Engineer: The target is a LysR family transcriptional regulator from Heliorestis.

Target sequence, possibly a single domain: MNFNQLKVFCLVAEVKSFSKAAKLAHLTQPAISSQIQSLESTLGATLFTRTSTGVYLTDAGQVAHHYIKKMLLIQEELNDQLRLHDQYLP

Starting nanobody, numbered sequentially along the chain: QVQLVESGGGSVQAGGSLRLSCAASGNTSSLYAMGWFRQGPGKEREGVASIKTSSGKTYYTDSVKGRFTISQDNAKNTIYLQMNSLKPEDTAMYFCAGLSDYSEYLLYLENYGYWGRGTQVTVSS

Modelled complex:
């Protein structure tokens, strides 16, 4: 499990489309699908369901989305805190 | 609840500059990001530029890179859009928008929950 897979998961969840997520991430649709499948294997759960109206989160996907957003926010806070630590007056 | 008020729109000749402002009020500490969106005549609304409120990291659609600069003044809860080298195709109603949750794509209008009324920008040839 890596942060790129987590970001791809959030992107698909937001735009509800593997093809749209691929365009936005500048990746191929097979690459997006492969990253999602790897994440699902690691978490031991199916995170998306495909319906006639689009791609949507499963119940497990909604739980994963809630916590993955928190993980990505913590990563951003780490990066922000390290940047402030390295700041000095010119 | 967050309220957004745009200002600074107007008419300019091609090659000119404008600076838009968007003042946020209410529960502004809940904002993860703010951004500018625009809708030209007969076109769908599209993302222009966005900024993460905590880090100041910025994002731009390709057609405005190098010409537009988004910035923020956190003490005033205000973002700005400096628009240089304006072209007739930049003519649009410009909207300020606010986003209160984590999002991976910060130019995607469907993720934004707060919207201003818009300010018109018209660029004549």
């Amino acid at each position: 499990m890596n942060f790129n897979q987590l970001k791809v998961f959030c992107l698909v969840a937001e735009v509800k489309s593997f093809s749209k997520a691929a365009k936005l991430a500048h990746l191929t649709q097979p690459a997006i699908s492969s990253q999602i499948q790897s994440l699902e294997s690691t978490l031991g759960a199916t995170l998306f369901t495909r319906t006639s109206t689009g791609v949507y989160l499963t119940d497990a996907g909604q739980v994963a989305h809630h916590y993955i957003k928190k993980m990505l926010l913590i990563q951003e806070e780490l990066n922000d805190q390290l940047r402030l630590h390295d700041q000095y007056l010119p | 609840q967050v309220q957004l008020v745009e200002s600074g729109g107007g008419s300019v000749q091609a090659g000119g500059s404008l600076r838009l402002s968007c003042a946020a009020s209410g529960n502004t500490s809940s904002l993860y990001a703010m951004g500018w969106f625009r809708q030209g005549p007969g076109k769908e609304r599209e993302g222009v530029a966005s900024i993460k409120t905590s880090s100041g990291k910025t994002y731009y659609t390709d057609s405005v890179k190098g010409r537009f600069t988004i910035s923020q003044d956190n003490a005033k809860n205000t973002i700005y859009l400096q628009m240089n080298s304006l072209k007739p195709e930049d003519t649009a109603m410009y909207f300020c928008a606010g986003l209160s949750d984590y999002s991976e794509y910060l130019l995607y209008l469907e993720n934004y929950g707060y919207w201003g009324r818009g300010t018109q920008v018209t660029v004549s040839s």

Analyst: All structures and changes in binding here are computed predictions rather than measurements.

Engineer: Should Tyr32Phe+Ser103Asp in the binder be avoided?

Analyst: Yes, predicted binding drops sharply against the starting design, our baseline. In CDR1, Tyr32 rests against the target's Leu73 and Glu76 and hydrogen-bonds to Glu76. Phe, lacking the hydroxyl, keeps only Leu73. In CDR3, Asp103 replaces a hydrogen bond to target Glu14 with a nearby like charge. Binder Asn111 also loses its bond to Glu14, though Ser54 gains one to target Asp80. Either edit could be costly.

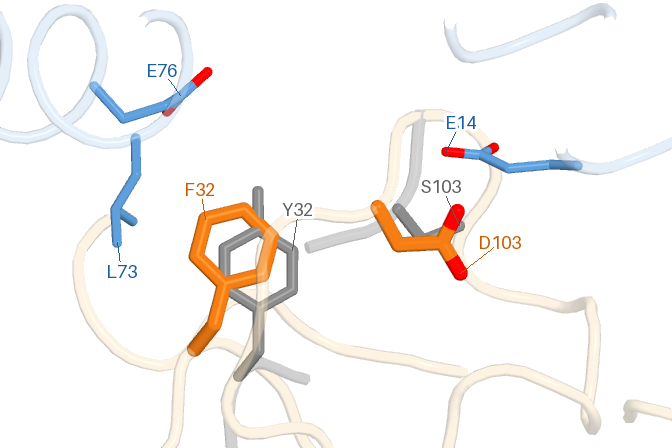
Tyr32Phe+Ser103Asp, with old side chains in gray, new ones in orange, and target Glu14, Leu73 and Glu76 in blue. Here and below, any dashes link polar atoms that lie close in one sampled model; the text follows the consensus of the predictions, so the two can differ.

Engineer: Does Lys52Tyr+Ser55Thr, in CDR2, bring stronger binding than the baseline?

Analyst: No, modelled binding weakens. Lys52 forms a salt bridge with target Glu76, while the uncharged Tyr finds no stable contact. Position 55 only grazes the target as either Ser or Thr. Binder Tyr32 also loses its bond to Glu76, and Tyr108 its contact with target Val15.

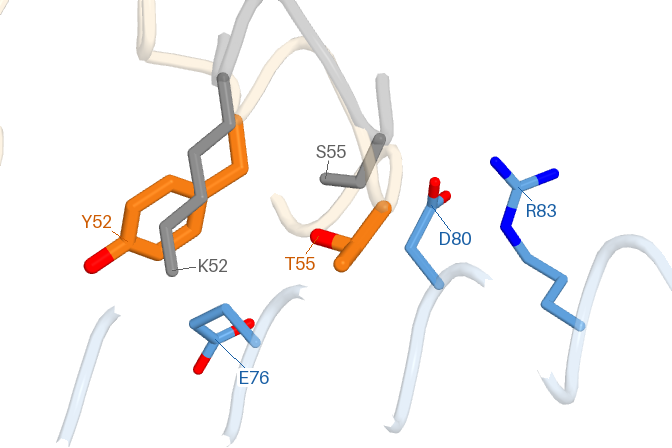
Lys52Tyr+Ser55Thr with target Glu76, Asp80 and Arg83.

Engineer: Is binding gained or reduced with Ser55Val+Tyr108Lys?

Analyst: Reduced, in the prediction. Val55 settles against target Asp80, and binder Tyr105 picks up target Val15. However, Lys108 in CDR3 only brushes Glu14 and Val15, where Tyr lay against both. Losing that packing may outweigh the gains, though the edits aren't separated.

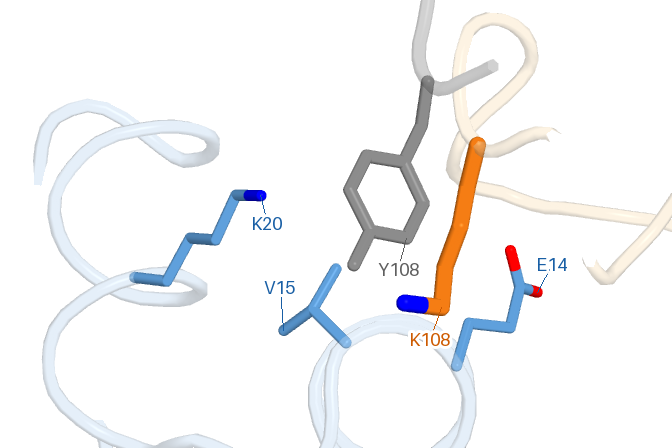
Tyr108Lys with target Glu14, Val15 and Lys20.

Engineer: Is Tyr102Trp+Tyr108Phe bad news for binding?

Analyst: Yes, this mutant is predicted to bind less well. Tyr102 in CDR3 sits against target Lys69, Leu72 and Leu73. The larger Trp keeps those, reaches Lys7 and Cys10, and hydrogen-bonds to Glu76, while binder Tyr105 gains a bond to the backbone of target Leu24. But binder Glu104 loses its hold on target Lys7, Leu11 and Glu14, and Phe108 keeps only Val15. The bigger ring may win its contacts at a neighbour's expense.

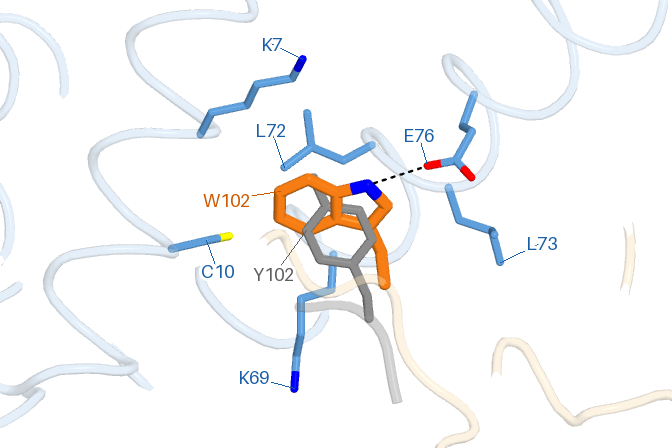
Tyr102Trp with target Lys7, Cys10, Lys69, Leu72, Leu73 and Glu76.

Engineer: I only have budget for mutants that improve binding. Does Tyr102Asn qualify?

Analyst: It doesn't; computed binding goes down. Asn102 stays against target Lys69 and adds hydrogen bonds there, but gives up Leu72 and Leu73. Those bonds apparently cannot replace a ring covering two hydrophobic side chains.

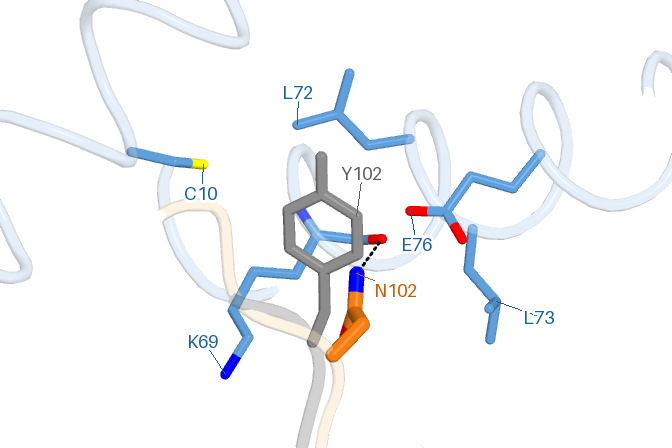
Tyr102Asn with target Lys69, Leu72, Leu73 and their neighbours.

Engineer: Does Tyr102Lys help or hurt?

Analyst: It hurts predicted binding badly. No reliable bound arrangement emerges, so the new contacts are unknown. Plausibly, removing the ring from the target's leucines and putting a positive charge near its Lys69 is a double penalty.

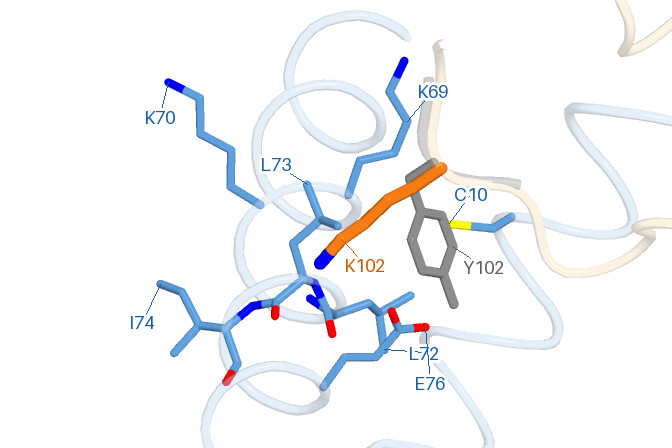
Tyr102Lys laid onto the baseline's pose, with target residues including Lys69, Lys70, Leu72 and Leu73.

Engineer: Should Asn111His be avoided?

Analyst: Not necessarily; it's about neutral in the prediction, and the baseline stays. This CDR3 residue trades its hydrogen bond to target Glu14 for packing against it, and binder Ser54 gains a bond to target Asp80. The original bond seems replaceable.

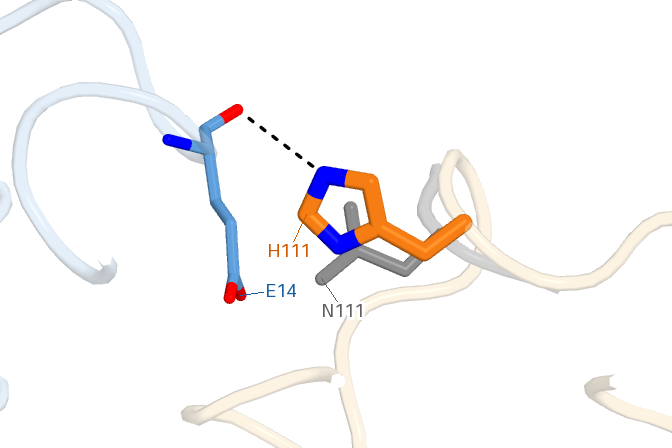
Asn111His with target Glu14.

Engineer: Does Tyr32Ala bind more strongly than the baseline?

Analyst: No, binding is expected to weaken. Ala is too short to keep the packing against target Leu73 and Glu76, and it cannot make Tyr's hydrogen bond. As a lone edit, it suggests that Tyr32 contributes in its own right.

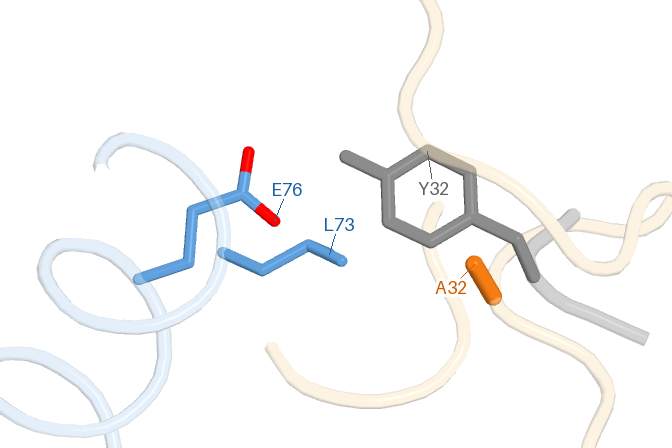
Tyr32Ala with target Leu73 and Glu76.

Engineer: Is binding gained or reduced with Tyr108Asn?

Analyst: Gained, by prediction, so this mutant becomes the baseline. Tyr lay against target Glu14 and Val15, whereas Asn hydrogen-bonds to the Glu14 backbone. Binder Tyr105 takes over the contact with Val15, so the benefit may come from adding a bond while Val15 stays covered.

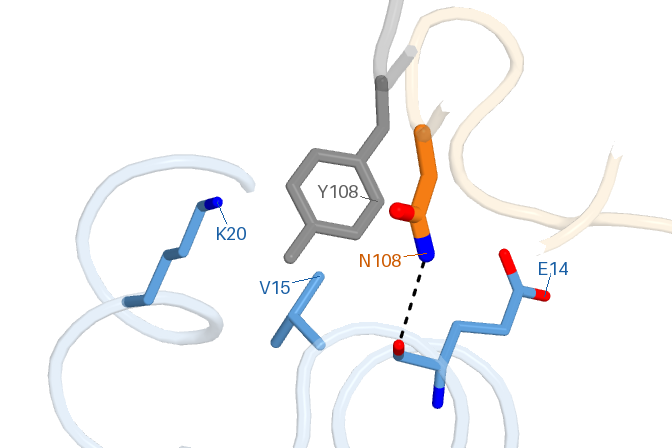
Tyr108Asn with target Glu14, Val15 and Lys20.

Engineer: Is Ser54Arg+Tyr102Pro bad news for binding?

Analyst: Yes, very bad news in the model, which cannot place the binder with confidence. In the baseline, Ser54 in CDR2 only skims target Asp80, while Tyr102 contacts target Lys69, Leu72, Leu73 and Glu76. Pro removes the aromatic ring and constrains the loop backbone, making it the likelier cause, though this pair cannot prove it.

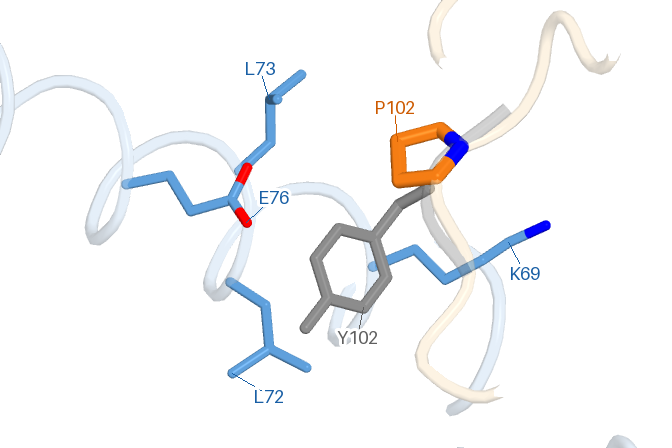
Tyr102Pro with target Lys69, Leu72, Leu73 and Glu76.

Engineer: Does Ser54Arg+Asn108Leu qualify for my budget?

Analyst: It qualifies; predicted binding goes up, and both edits enter the baseline. Where Ser hardly reached the target, the long, positive Arg54 forms a salt bridge with its Glu77. Leu108 swaps the bond to target Glu14's backbone for packing against that residue, and binder Tyr105 lets go of target Val15. Neither edit gets sole credit, but Arg54 is evidently tolerated, which points further to Pro102 in the previous mutant.

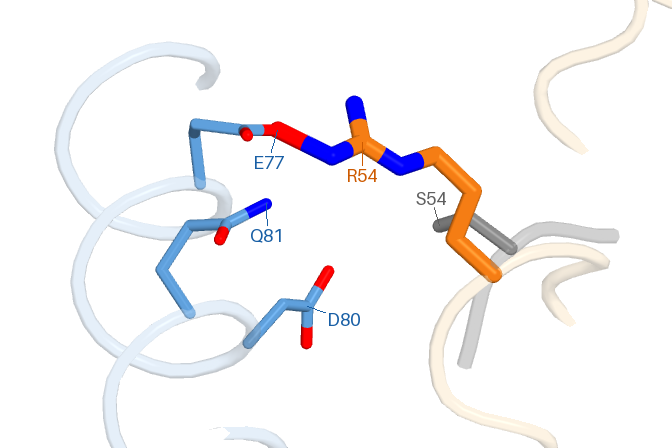
Ser54Arg with target Glu77, Asp80 and Gln81.

Engineer: Does Tyr105Met help or hurt?

Analyst: Neither; computed binding is about the same, so Tyr stays. Met keeps this CDR3 position's backbone hydrogen bond to target Glu14 and its contact with Leu24, and adds packing against Leu11, Glu14 and Val15. Binder Tyr102 also picks up target Glu76. The contacts don't explain why these additions bring no gain.

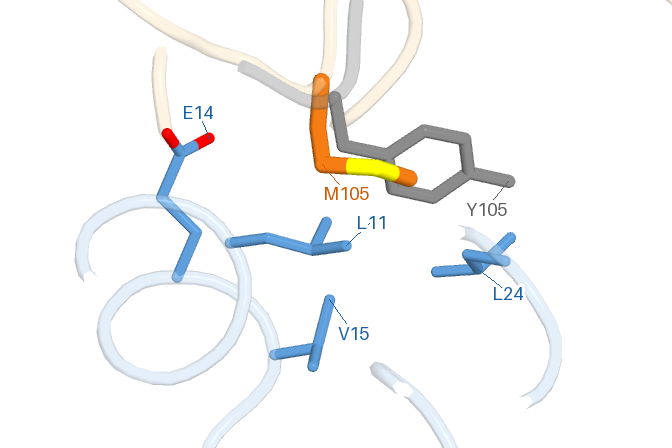
Tyr105Met with target Leu11, Glu14, Val15 and Leu24.

Engineer: Should Leu108Val be avoided?

Analyst: Yes, modelled binding falls steeply. The shorter Val scarcely reaches target Glu14, where Leu made good contact, and binder Asn111 loses its hydrogen bond to the same residue. Val has neither Leu's reach nor Asn's polar group, which may matter, but these contacts don't fully explain so large a drop.

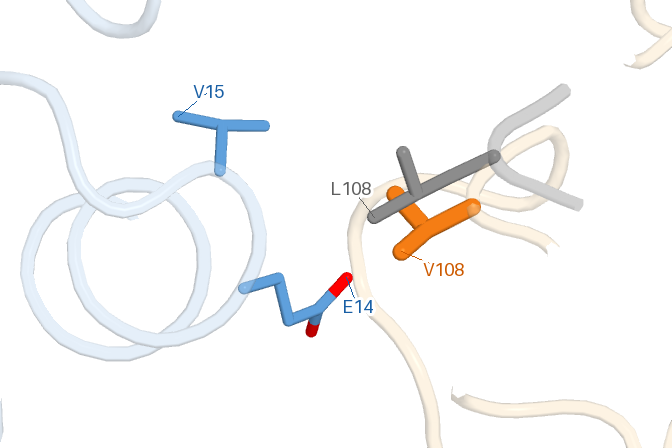
Leu108Val with target Glu14 and Val15.

Engineer: Does Lys52Asn+Tyr105His bring stronger binding than the baseline?

Analyst: No, it is predicted to weaken. Asn52 holds target Glu76 by a hydrogen bond in place of the salt bridge, and binder Arg54 loses its bridge to target Glu77. His105 keeps Tyr's contacts with target Glu14 and Leu24 and adds Leu11. The lost charge pairs are the more plausible cause, although neither edit appears alone.

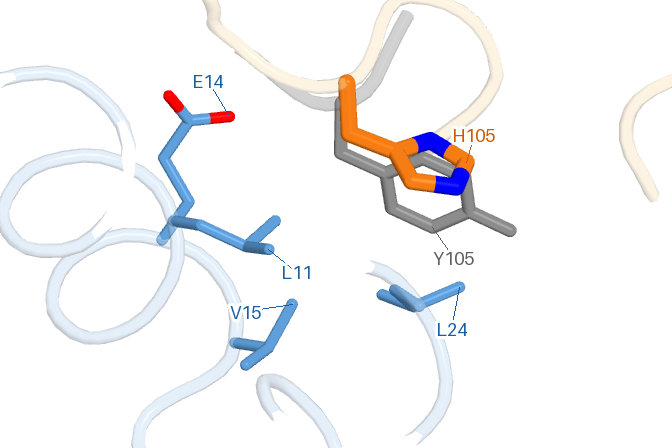
Tyr105His with target Leu11, Glu14, Val15 and Leu24.

Engineer: Is binding gained or reduced with Ser103Ala?

Analyst: Gained, in the prediction, and Ala103 joins the baseline. Ser's hydrogen bond to target Glu14 gives way to a glancing contact, while binder Asn111 now packs against Glu14 as well as bonding to it. The contacts offer little explanation. Perhaps the hydroxyl's bond doesn't repay the cost of shedding its water.

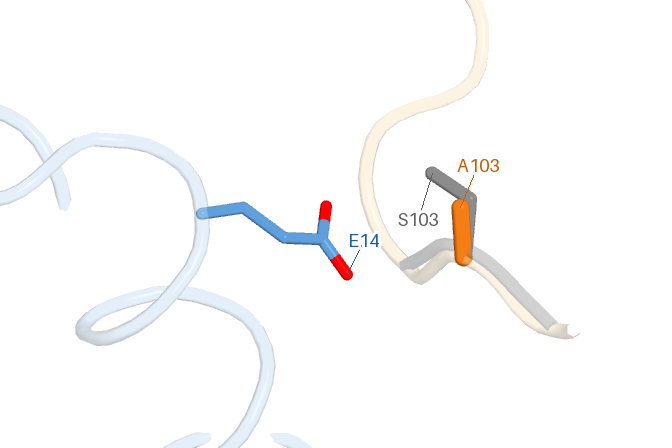
Ser103Ala with target Glu14.

Engineer: Is Tyr32Arg+Glu104Leu bad news for binding?

Analyst: Yes, predicted binding is far weaker, with no dependable structure of the complex. Arg32 removes the ring that lay against target Leu73 and Glu76. In CDR3, Glu104 lay along target Lys7, Cys10 and Leu11 with its backbone bonded to Glu14, and Leu removes a negative charge that may suit Lys7. The blame can't be divided.

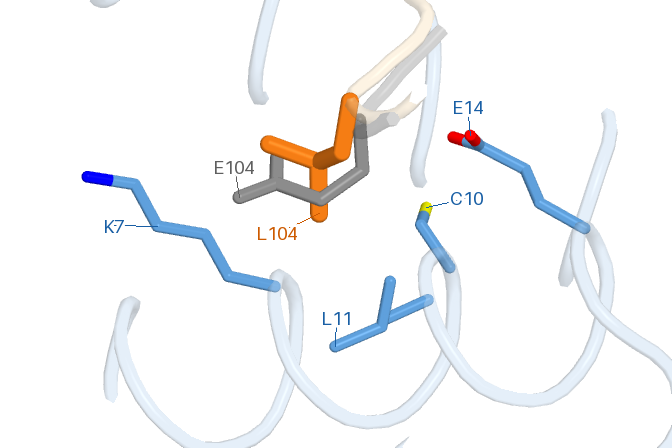
Glu104Leu with target Lys7, Cys10, Leu11 and Glu14.

Engineer: Which design comes out best overall?

Analyst: The one carrying Ser54Arg+Ser103Ala+Tyr108Leu. It is predicted to bind far better than the start, with a confidently modelled interface.

Its sequence: QVQLVESGGGSVQAGGSLRLSCAASGNTSSLYAMGWFRQGPGKEREGVASIKTRSGKTYYTDSVKGRFTISQDNAKNTIYLQMNSLKPEDTAMYFCAGLSDYAEYLLLLENYGYWGRGTQVTVSS

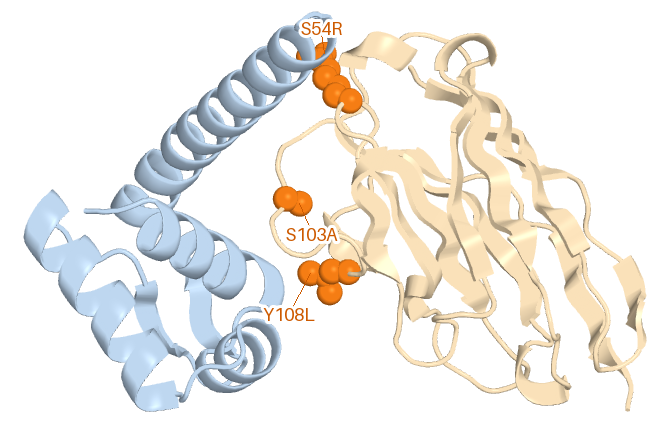
The whole final complex, with the target pale blue, the binder pale orange, and side chains that differ from the start as orange spheres.

Engineer: What does this target want from a binder?

Analyst: The predictions favor gripping two helical stretches. Along the target's Lys69 to Glu77, binder Tyr32 and Tyr102 cover the leucines, with complementary charges around them: binder Asp101 pairs with target Lys69, and binder Lys52 with target Glu76. Arg at binder position 54 can reach target Glu77, though that bridge is not among the final design's clear contacts.

Around target Glu14, they favor backbone hydrogen bonds from binder Glu104 and Tyr105, a small nonpolar Ala at 103, and a residue at 108 that engages Glu14, as Leu does by packing or Asn by hydrogen bonding. Binder positions 105 and 111 look more forgiving, accepting Met and His respectively.

The predictions argue against Ala at 32, Asn or Lys at 102, and Val at 108. Less certainly, because the evidence comes from paired edits, they also disfavor losing the positive charge at 52, Pro or Trp at 102, and an acid at 103 beside target Glu14.